# Side-chain substitutions in a nanobody designed against a Reichenbachiella TPR protein

The starting design is a 120-residue nanobody (VHH) that sits across a largely helical surface of a TPR repeat-containing protein from Reichenbachiella, using all three of its CDR loops. The structures and outcomes described here are computed predictions, plausible but untested by experiment.

Target sequence: MKRVSILLLAIVTQGQVMAQAPSLDQAHGLLSEGYLEEALDMFNDLEKTNNNNPEFFFLRGSCLSELGENENAIVDLNVSISLDNKNADAFYQRGFAYFTIGDSQMALKDFNQAIVISPTYGEAYLNRGTVQYDLGNAEAACQDWQYALDAGLTLAQALIDQLCKD

Starting nanobody sequence: QVQLQESGGGLVQPGGSLRLSCAASGLISRISFMSWYRQAPGKERELVATTFGLGRETQYADSVKGRFTISRDNAKNTVSLQMNSLKPEDTAVYYCNLIDMRAGSFEPYWGQGTQVTVSS

Here is the predicted structure of the unmutated complex.
């Protein structure tokens, strides 16, 4: 994991240091750049001021998922979805966390919902296909991987080539 | 970044056995495919066997069913291929392959290969 000192974001003007308060955008930036532990620390500092914000719980849940803390990720993603049930990304991330802990039925439900909300969600098709393959449904898996490819996920071609030959 | 290292190849007589092993030198998600491929001289690379890290799906090429067994040890990050009743047509370079299914991305990884030669 990468580490970044939050204090290095301070802006110096006229010889004064203005300490920058943590913000959701800063935590999101850390998450996007792969500074997962630093992002999580900042998200935890932001919880009291974001306790009704579905985006906060979505972002922290995603961070927890990337850290491998899948049960805690599901808890946050449950809150995000209860506050906003139209965020396809939140369903996708919860589905991925469920898949990682071996709950394939809950993973399928969440990937299905992500696709209902966003019919061109390449990653949801990719991972729904992989769940279907794990369950022995090879034809359904290959169709979902083709949908992922059609949605622009060109890496799905490797799965199709390797696992979908007649 | 994951690196794959195959071992266990060699020269064997027809009817003999070999065990190939592939060790991963990085973190691997449980939601990943580990596979064995082979490429004989002048032929295209072909899938031999594949397994998924959750343990529910294992597939074999028709030409090796009943003779080859793929197994995976998630604690050691290894996949093995037990090859029994070997035939001259099994002669090839054998490659380990990993497709690691991660949130937001995945990457295929290949080993450098290990030679298996079945010769009378």
């Amino acid at each position: 994991m990468k580490r970044v000192s939050i204090l290095l974001l301070a802006i110096v003007t006229q010889g004064q240091v203005m300490a920058q308060a943590p913000s959701l955008d800063q935590a999101h930036g850390l998450l996007s750049e792969g500074y997962l532990e630093e992002a999580l620390d900042m998200f935890n500092d932001l919880e009291k001021t974001n306790n009704n914000n579905p985006e906060f719980f979505f972002l922290r849940g995603s961070c927890l998922s990337e850290l491998g803390e899948n049960e805690n990720a599901i808890v946050d993603l449950n809150v995000s979805i209860s506050l906003d049930n139209k965020n396809a990304d939140a369903f996708y991330q919860r589905g991925f966390a469920y898949f990682t802990i071996g709950d394939s039925q809950m993973a399928l439900k969440d990937f299905n919902q992500a696709i209902v909300i966003s019919p061109t969600y390449g990653e949801a098709y990719l991972n729904r296909g992989t769940v279907q393959y794990d369950l022995g449904n090879a034809e359904a898996a290959c169709q979902d991987w083709q949908y992922a490819l059609d949605a622009g996920l060109t890496l799905a071609q490797a799965l199709i080539d390797q696992l979908c030959k007649d | 970044q994951v690196q794959l290292q195959e071992s266990g190849g060699g020269l064997v007589q027809p009817g003999g056995s070999l065990r190939l092993s592939c060790a991963a030198s990085g973190l691997i998600s449980r939601i990943s495919f580990m596979s064995w491929y082979r490429q004989a001289p002048g032929k295209e690379r072909e899938l031999v066997a594949t397994t998924f890290g959750l343990g529910r799906e294992t597939q074999y090429a028709d030409s090796v069913k009943g003779r080859f067994t793929i197994s995976r040890d998630n604690a050691k990050n290894t996949v093995s291929l037990q090859m029994n009743s070997l035939k001259p047509e099994d002669t090839a370079v054998y490659y380990c392959n990993l497709i690691d299914m991660r949130a937001g991305s995945f990457e295929p990884y290949w080993g450098q290969g290990t030679q298996v030669t079945v010769s009378s």

Numbering is sequential along each chain and follows no antibody scheme. In CDR1, Ile31 rests on target Phe96 and Phe99, while Phe33 lies among target Thr130, Tyr133, Trp145, Leu159 and Leu163. CDR2 gathers around target Phe99, Tyr133 and Asp134, and CDR3 brings hydrophobic side chains to target Leu126, Leu155 and Leu159. Framework Tyr37 hydrogen-bonds to target Gln162. Each round modifies the parent sequence, meaning the best design so far.

## Round 1: Ile99 to Trp

Changing Ile99 to Trp in CDR3 is predicted to weaken binding. The isoleucine lies against target Leu159, whereas the variant cannot be placed reliably. The indole may be too bulky here, and the parent sequence stays.

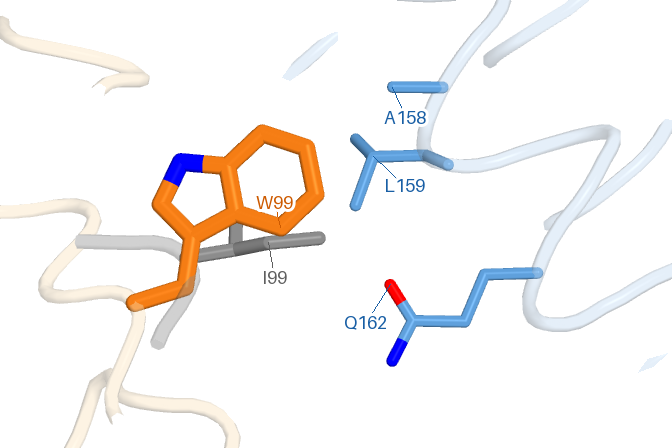
Ile99 to Trp, with the old side chain in gray, the new one in orange, and target Ala158, Leu159 and Gln162 in blue. Each close-up shows one of several predicted models, with close polar atoms joined by dashes; a bond that most other predictions lack is treated as absent in the text.

## Round 2: Leu54 to Arg

With Leu54 to Arg in CDR2, computed binding goes down. The leucine touches target Phe99 and Asp134. Arginine could in principle pair with the aspartate, but no dependable pose emerges to show such a contact. Leucine is kept.

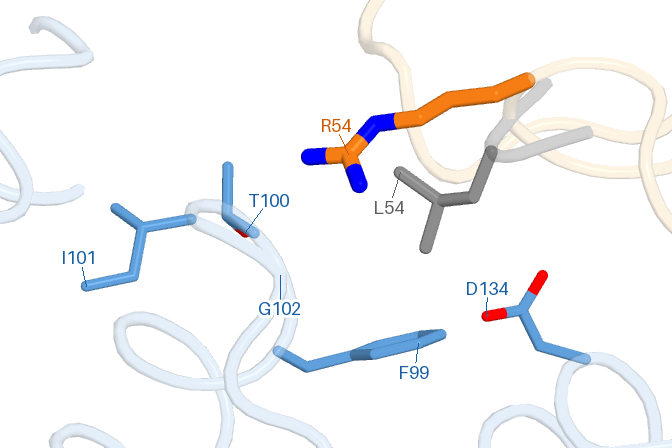
Leu54 to Arg near target Phe99, Thr100 and Asp134.

## Round 3: Phe33 to Asp

The CDR1 substitution Phe33 to Asp is expected to reduce affinity. The ring occupies a mostly nonpolar patch that includes target Tyr133, Trp145, Leu159 and Leu163, where burying a carboxylate would probably be costly. The variant's placement is uncertain, and it is set aside.

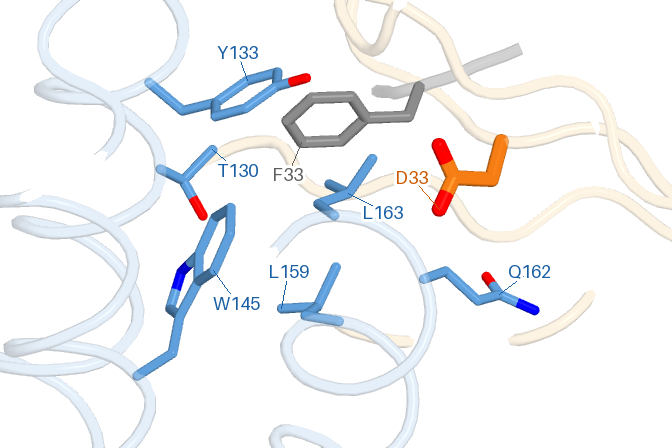
Phe33 to Asp among target Thr130, Tyr133, Trp145, Leu159 and Leu163.

## Round 4: Glu57 to Lys

A variant carrying Glu57 to Lys in CDR2 is predicted to bind much more tightly and becomes the parent sequence. Glutamate contacts only target Tyr133, while lysine also reaches target Asp134. Reversing the charge beside that aspartate plausibly turns repulsion into attraction.

Elsewhere, binder Arg30, Phe52 and Phe106 gain contacts with target Thr100, Tyr133 and Glu123, respectively. Binder Thr50 leaves target Leu163, and binder Leu54 leaves target Phe99.

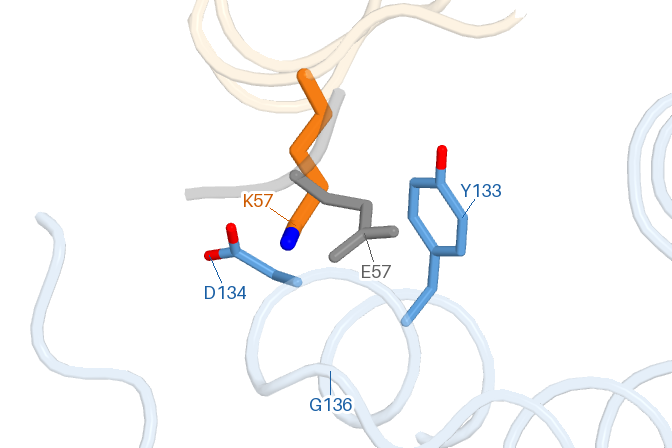
Glu57 to Lys beside target Tyr133, Asp134 and Gly136.

## Round 5: Phe52 to Leu and Arg102 to Tyr

Combining Phe52 to Leu in CDR2 with Arg102 to Tyr in CDR3 leaves computed binding about the same. Leucine loses the ring's contact with target Phe99. Tyrosine stays on target Phe96 and adds a hydrogen bond to target Glu66, while binder Phe106 parts from target Glu123 and Leu126. Gains and losses may cancel, and neither substitution is carried forward.

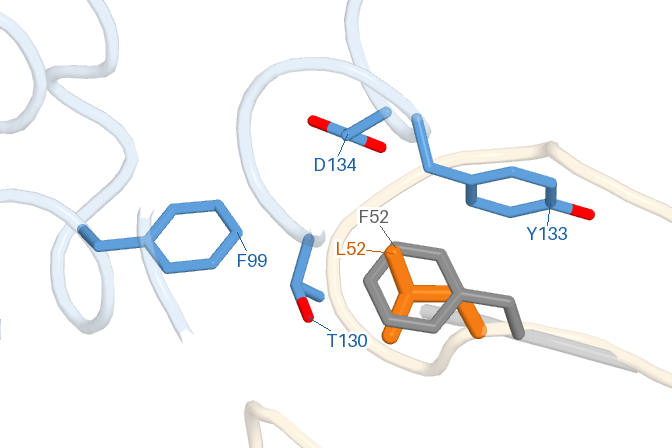
Phe52 to Leu with target Phe99, Thr130, Tyr133 and Asp134.

## Round 6: Arg30 to Gln and Ile99 to Phe

When Arg30 to Gln in CDR1 accompanies Ile99 to Phe in CDR3, the modelled interaction gets weaker. Glutamine gives up the arginine's contact with target Thr100. Phenylalanine meets target Leu155 and Leu159 as isoleucine does, but binder Pro108 loses that same Leu155, while binder Ala103 gains target Phe96. Either substitution could be responsible, and both are dropped.

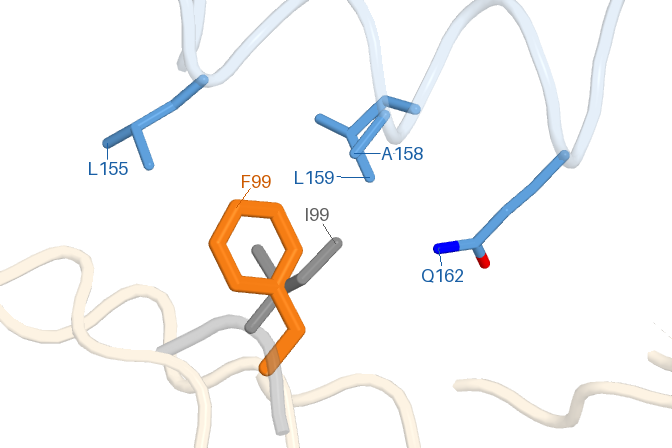
Ile99 to Phe near target Leu155, Ala158, Leu159 and Gln162.

## Round 7: Leu54 to Arg

Leu54 to Arg, now in the presence of Lys57, is predicted to weaken binding greatly. Leu54 has no persistent target contact in this parent sequence, and the variant has no reliable pose, so the contacts do not explain the loss. Leucine stays.

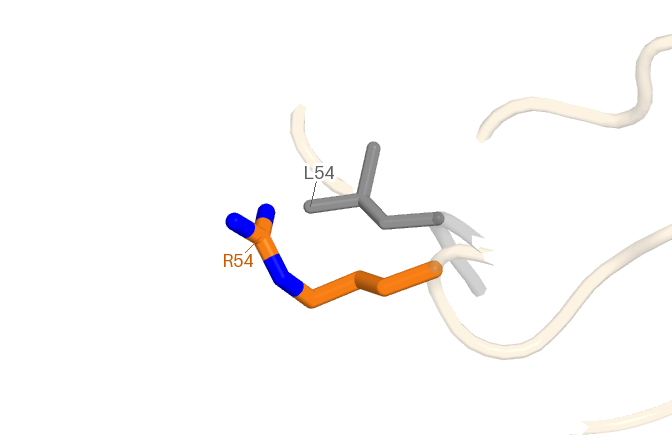
Leu54 to Arg, with the variant laid onto the parent sequence's pose and no target residue close enough to draw.

## Round 8: Phe52 to Arg

Phe52 to Arg in CDR2 is expected to reduce affinity sharply and is not adopted. The ring lies against target Phe99, Thr130, Tyr133 and Asp134, whereas arginine offers only a salt bridge to the aspartate. Binder Phe106 also shifts from target Glu123 and Leu126 to target Leu153, Thr154 and Leu155. The charge pair apparently cannot replace the ring's broad packing.

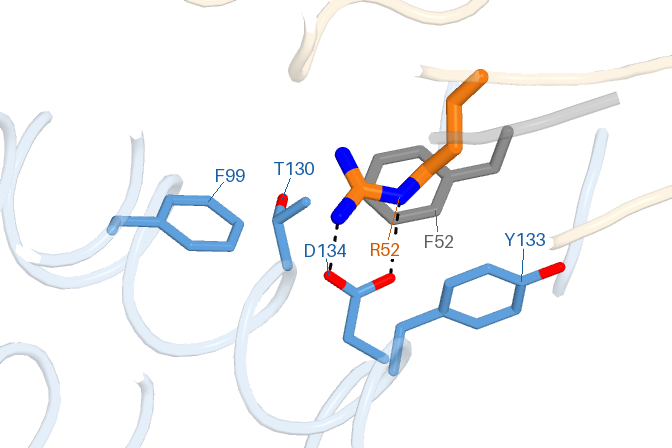
Phe52 to Arg with target Phe99, Thr130, Tyr133 and Asp134.

## Round 9: Phe33 to Leu and Arg56 to Lys

With Phe33 to Leu in CDR1 and Arg56 to Lys in CDR2, computed binding goes down steeply. In the parent sequence, which is retained, Phe33 fills its nonpolar patch and Arg56 forms a salt bridge with target Asp134. Hydrophobicity and charge are preserved, so shape may matter, but the variant's pose is uncertain and the two effects cannot be separated.

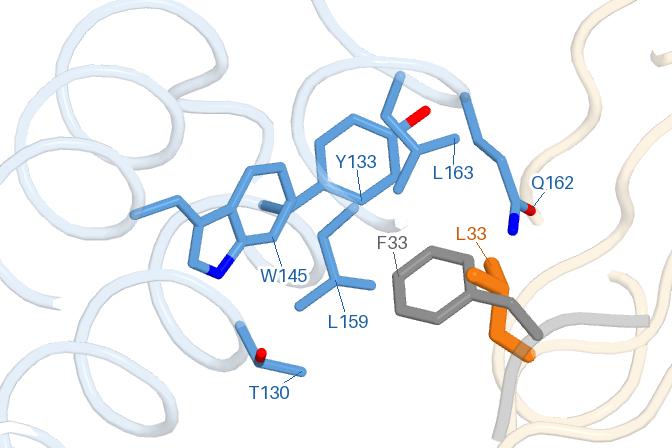
Phe33 to Leu among target Thr130, Tyr133, Trp145, Leu159 and Leu163.

## Round 10: Ala103 to Pro

Changing Ala103 to Pro in CDR3 is predicted to strengthen binding, and proline joins the parent sequence. Alanine only grazes target Glu66 and Phe96, whereas proline settles against target Tyr92, Gln93 and Phe96. Its ring supplies nonpolar surface suited to aromatic neighbours and may also steady the loop.

The backbone of binder Gly104 gains a hydrogen bond to target Glu123. Binder Leu54 returns to target Phe99, and binder Ile31 replaces Arg30 against target Thr100.

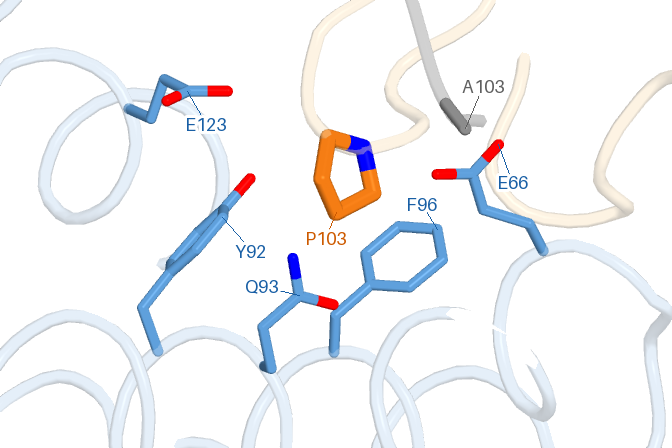
Ala103 to Pro near target Glu66, Tyr92, Gln93, Phe96 and Glu123.

## Round 11: Phe106 to Ala

Phe106 to Ala in CDR3 has little effect on predicted affinity. In this parent sequence the ring rests only on target Leu153, and alanine merely brushes target Thr154 and Leu155. The large side chain seems to contribute little at this stage, though it is retained.

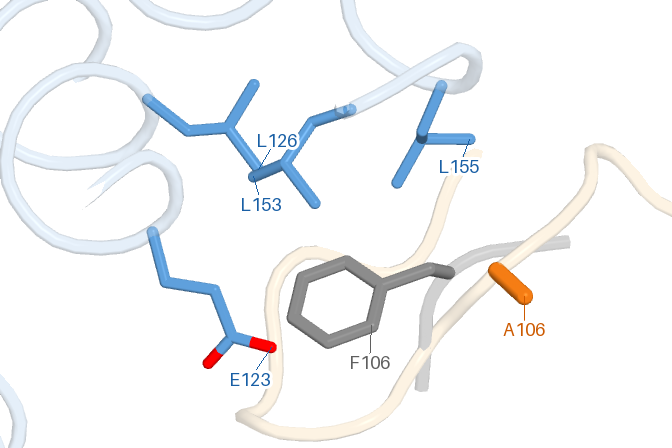
Phe106 to Ala with target Glu123, Leu126, Leu153 and Leu155.

## Round 12: Arg102 to Lys

After Arg102 to Lys in CDR3, the modelled interaction is about as strong as before. Both long, positively charged side chains lie on target Phe96, which may explain their equivalence. Binder Arg56 gains a salt bridge to target Asp134 while binder Leu54 loses target Phe99. The parent sequence is unchanged.

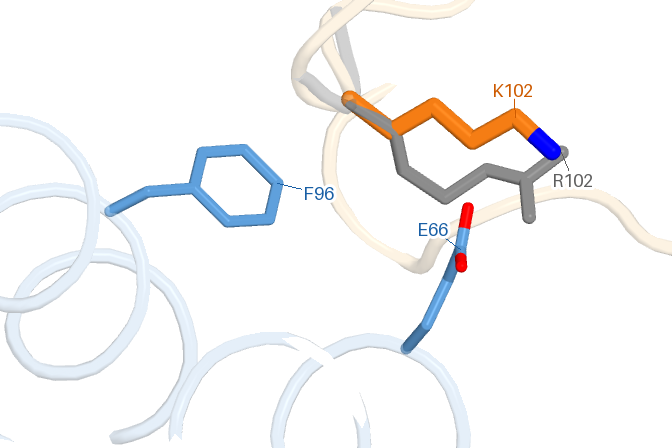
Arg102 to Lys beside target Glu66 and Phe96.

## Round 13: Gly55 to Ser and Arg102 to Lys

Together, Gly55 to Ser in CDR2 and Arg102 to Lys in CDR3 are expected to enhance affinity, and both are carried forward. Glycine scarcely reaches target Asp134, but serine hydrogen-bonds to it. Lysine keeps the contact with target Phe96, and binder Phe33 loses target Thr130. Because the lysine alone makes little difference in round 12, the serine is the likely source of the gain.

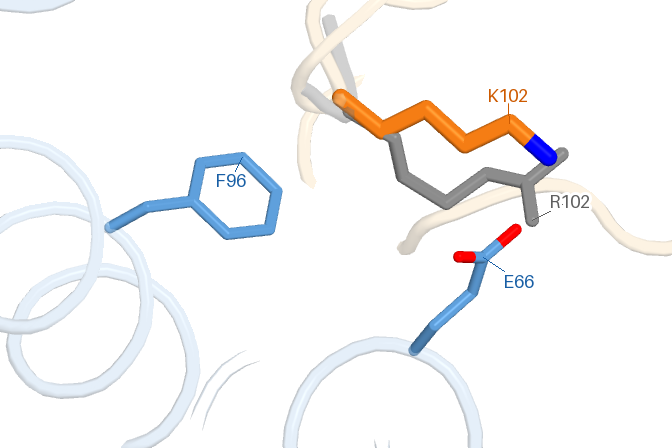
Arg102 to Lys with target Glu66 and Phe96.

## Round 14: Phe52 to Leu

With Phe52 to Leu alone in CDR2, the nanobody is predicted to bind far more weakly, so phenylalanine stays. Leucine contacts target Thr130, Tyr133 and Asp134 but again misses target Phe99. Binder Met101, Pro103 and Gly104 also lose their links to target Thr130, Gln93 and Glu123, respectively.

The aromatic contact appears valuable. In round 5, binder Tyr102 may have offset its loss, or that parent sequence may have depended on it less.

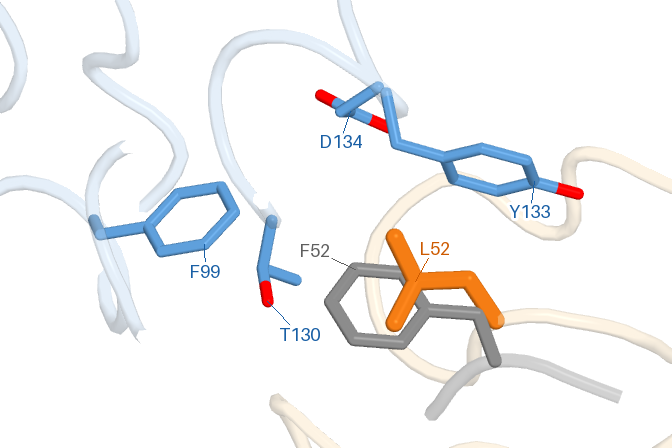
Phe52 to Leu near target Phe99, Thr130, Tyr133 and Asp134.

## Round 15: Met101 to Phe

Met101 to Phe in CDR3 makes the modelled interaction much weaker and is discarded. Both side chains touch target Leu126, Thr130 and Leu159, but the backbone hydrogen bond to target Asn127 disappears. Binder Lys102 also leaves target Phe96, and binder Pro103 leaves target Tyr92 and Gln93. A rigid ring probably displaces the loop where flexible methionine fits.

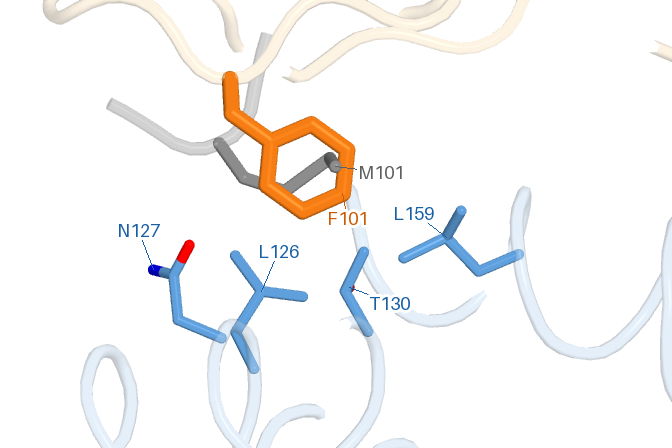
Met101 to Phe among target Leu126, Asn127, Thr130 and Leu159.

## Round 16: Thr50 to Asp and Lys57 to Arg

The CDR2 pair Thr50 to Asp and Lys57 to Arg is expected to reduce affinity substantially. Threonine's hydrogen bond to target Gln162 and lysine's packing against target Asp134 both give way to glancing contacts. Some CDR3 contacts with target Gln93, Phe96 and Glu123 are lost too. The cost cannot be assigned to one substitution, and neither is kept.

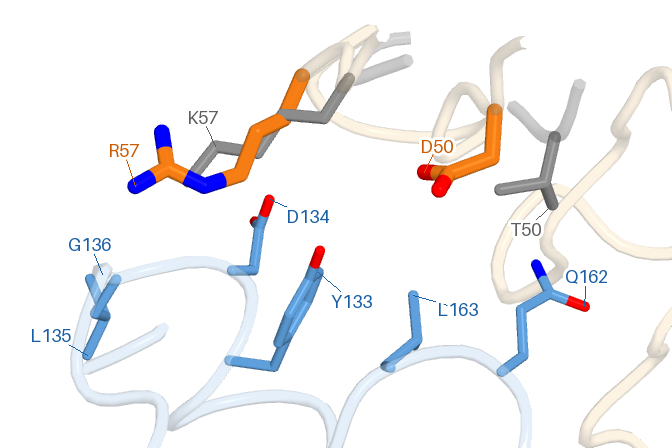
Thr50 to Asp and Lys57 to Arg with target Tyr133, Asp134, Gln162 and Leu163.

## Round 17: Gly104 to Ser

On changing Gly104 to Ser in CDR3, computed binding goes down by a large margin. Serine hydrogen-bonds to target Glu66, replacing the glycine's backbone bond to target Glu123. Binder Pro103 gains contacts, but binder Ile99, Met101 and Lys102 lose theirs with target Leu155, Asn127 and Phe96, respectively. Glycine, which is retained, may permit a backbone shape that serine disfavors.

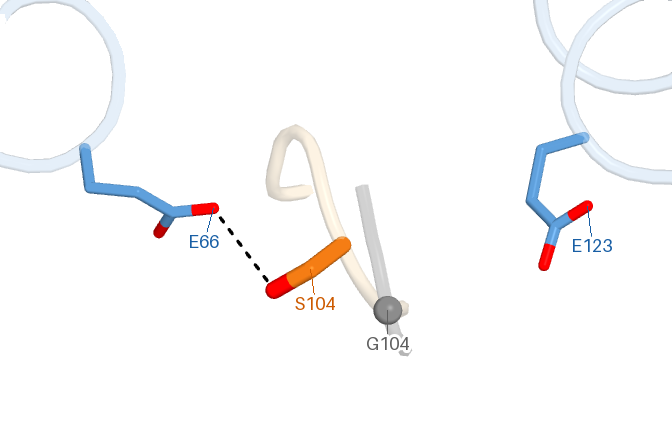
Gly104 to Ser near target Glu66 and Glu123.

## Round 18: Met101 to Phe and Phe106 to Ala

Pairing Met101 to Phe with Phe106 to Ala in CDR3 is predicted to weaken binding severely, and neither is adopted. The new ring reaches target Phe96, which binder Ile31 and Lys102 lose, and the backbone bond to target Asn127 is again absent. Alanine gives up the contact with target Leu153. Rounds 11 and 15 point to Met101 to Phe as the main cause.

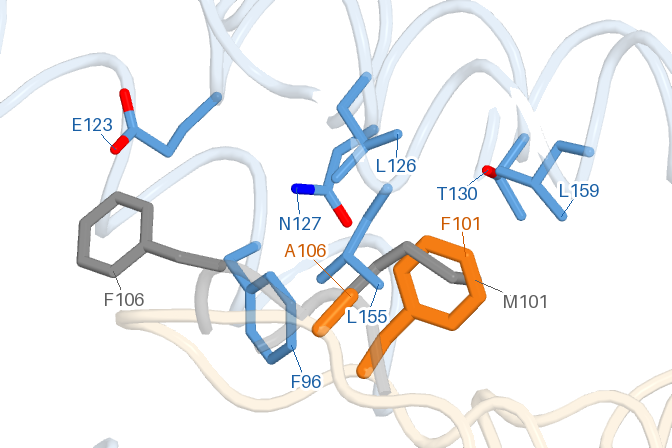
Met101 to Phe and Phe106 to Ala with target Phe96, Leu126, Asn127, Thr130, Leu155 and Leu159.

## The resulting design

The best design comes from round 13 and is predicted to bind far more tightly than the starting nanobody, with a confidently modelled interface. It carries Gly55 to Ser, Glu57 to Lys, Arg102 to Lys and Ala103 to Pro.

Final sequence: QVQLQESGGGLVQPGGSLRLSCAASGLISRISFMSWYRQAPGKERELVATTFGLSRKTQYADSVKGRFTISRDNAKNTVSLQMNSLKPEDTAVYYCNLIDMKPGSFEPYWGQGTQVTVSS

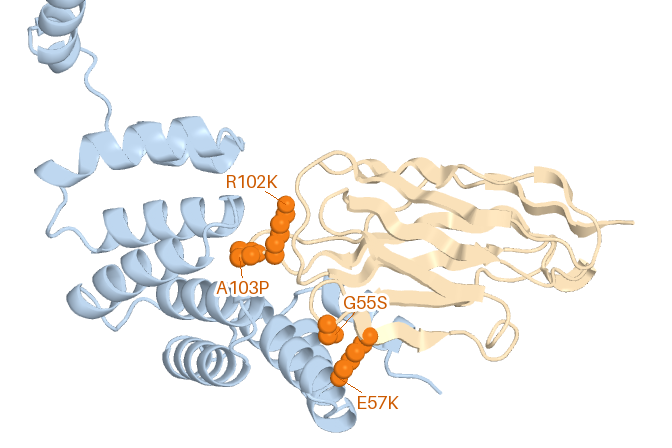
The whole final complex, with the target in pale blue, the binder in pale orange, and side chains that differ from the start as orange spheres.

## What this target wants from a binder

The predictions favor a hydrophobic centre with closely fitted shapes. Binder positions 33 and 52 suit aromatic rings, the first against target Tyr133, Leu159 and Leu163 and the second reaching target Phe99. Binder positions 99 and 101 suit nonaromatic hydrophobic side chains, isoleucine and methionine, along target Leu126, Leu155 and Leu159.

Around this centre, the predictions favor serine at binder position 55 and lysine at 57, both facing target Asp134. Binder Ser35, Tyr37 and Thr50 supply hydrogen bonds to target Gln162. In CDR3, proline at 103 fits against target Tyr92 and Phe96, and glycine at 104 bonds through its backbone to target Glu123. Binder position 102 accepts arginine or lysine, and 106 tolerates alanine.

The predictions argue against aspartate at binder position 33, glutamate at 57, arginine at 52 or 54, tryptophan at 99, phenylalanine at 101 and serine at 104, as well as leucine alone at 52. A new salt bridge or hydrogen bond is not expected to help when it comes at the cost of established packing or the fit of CDR3.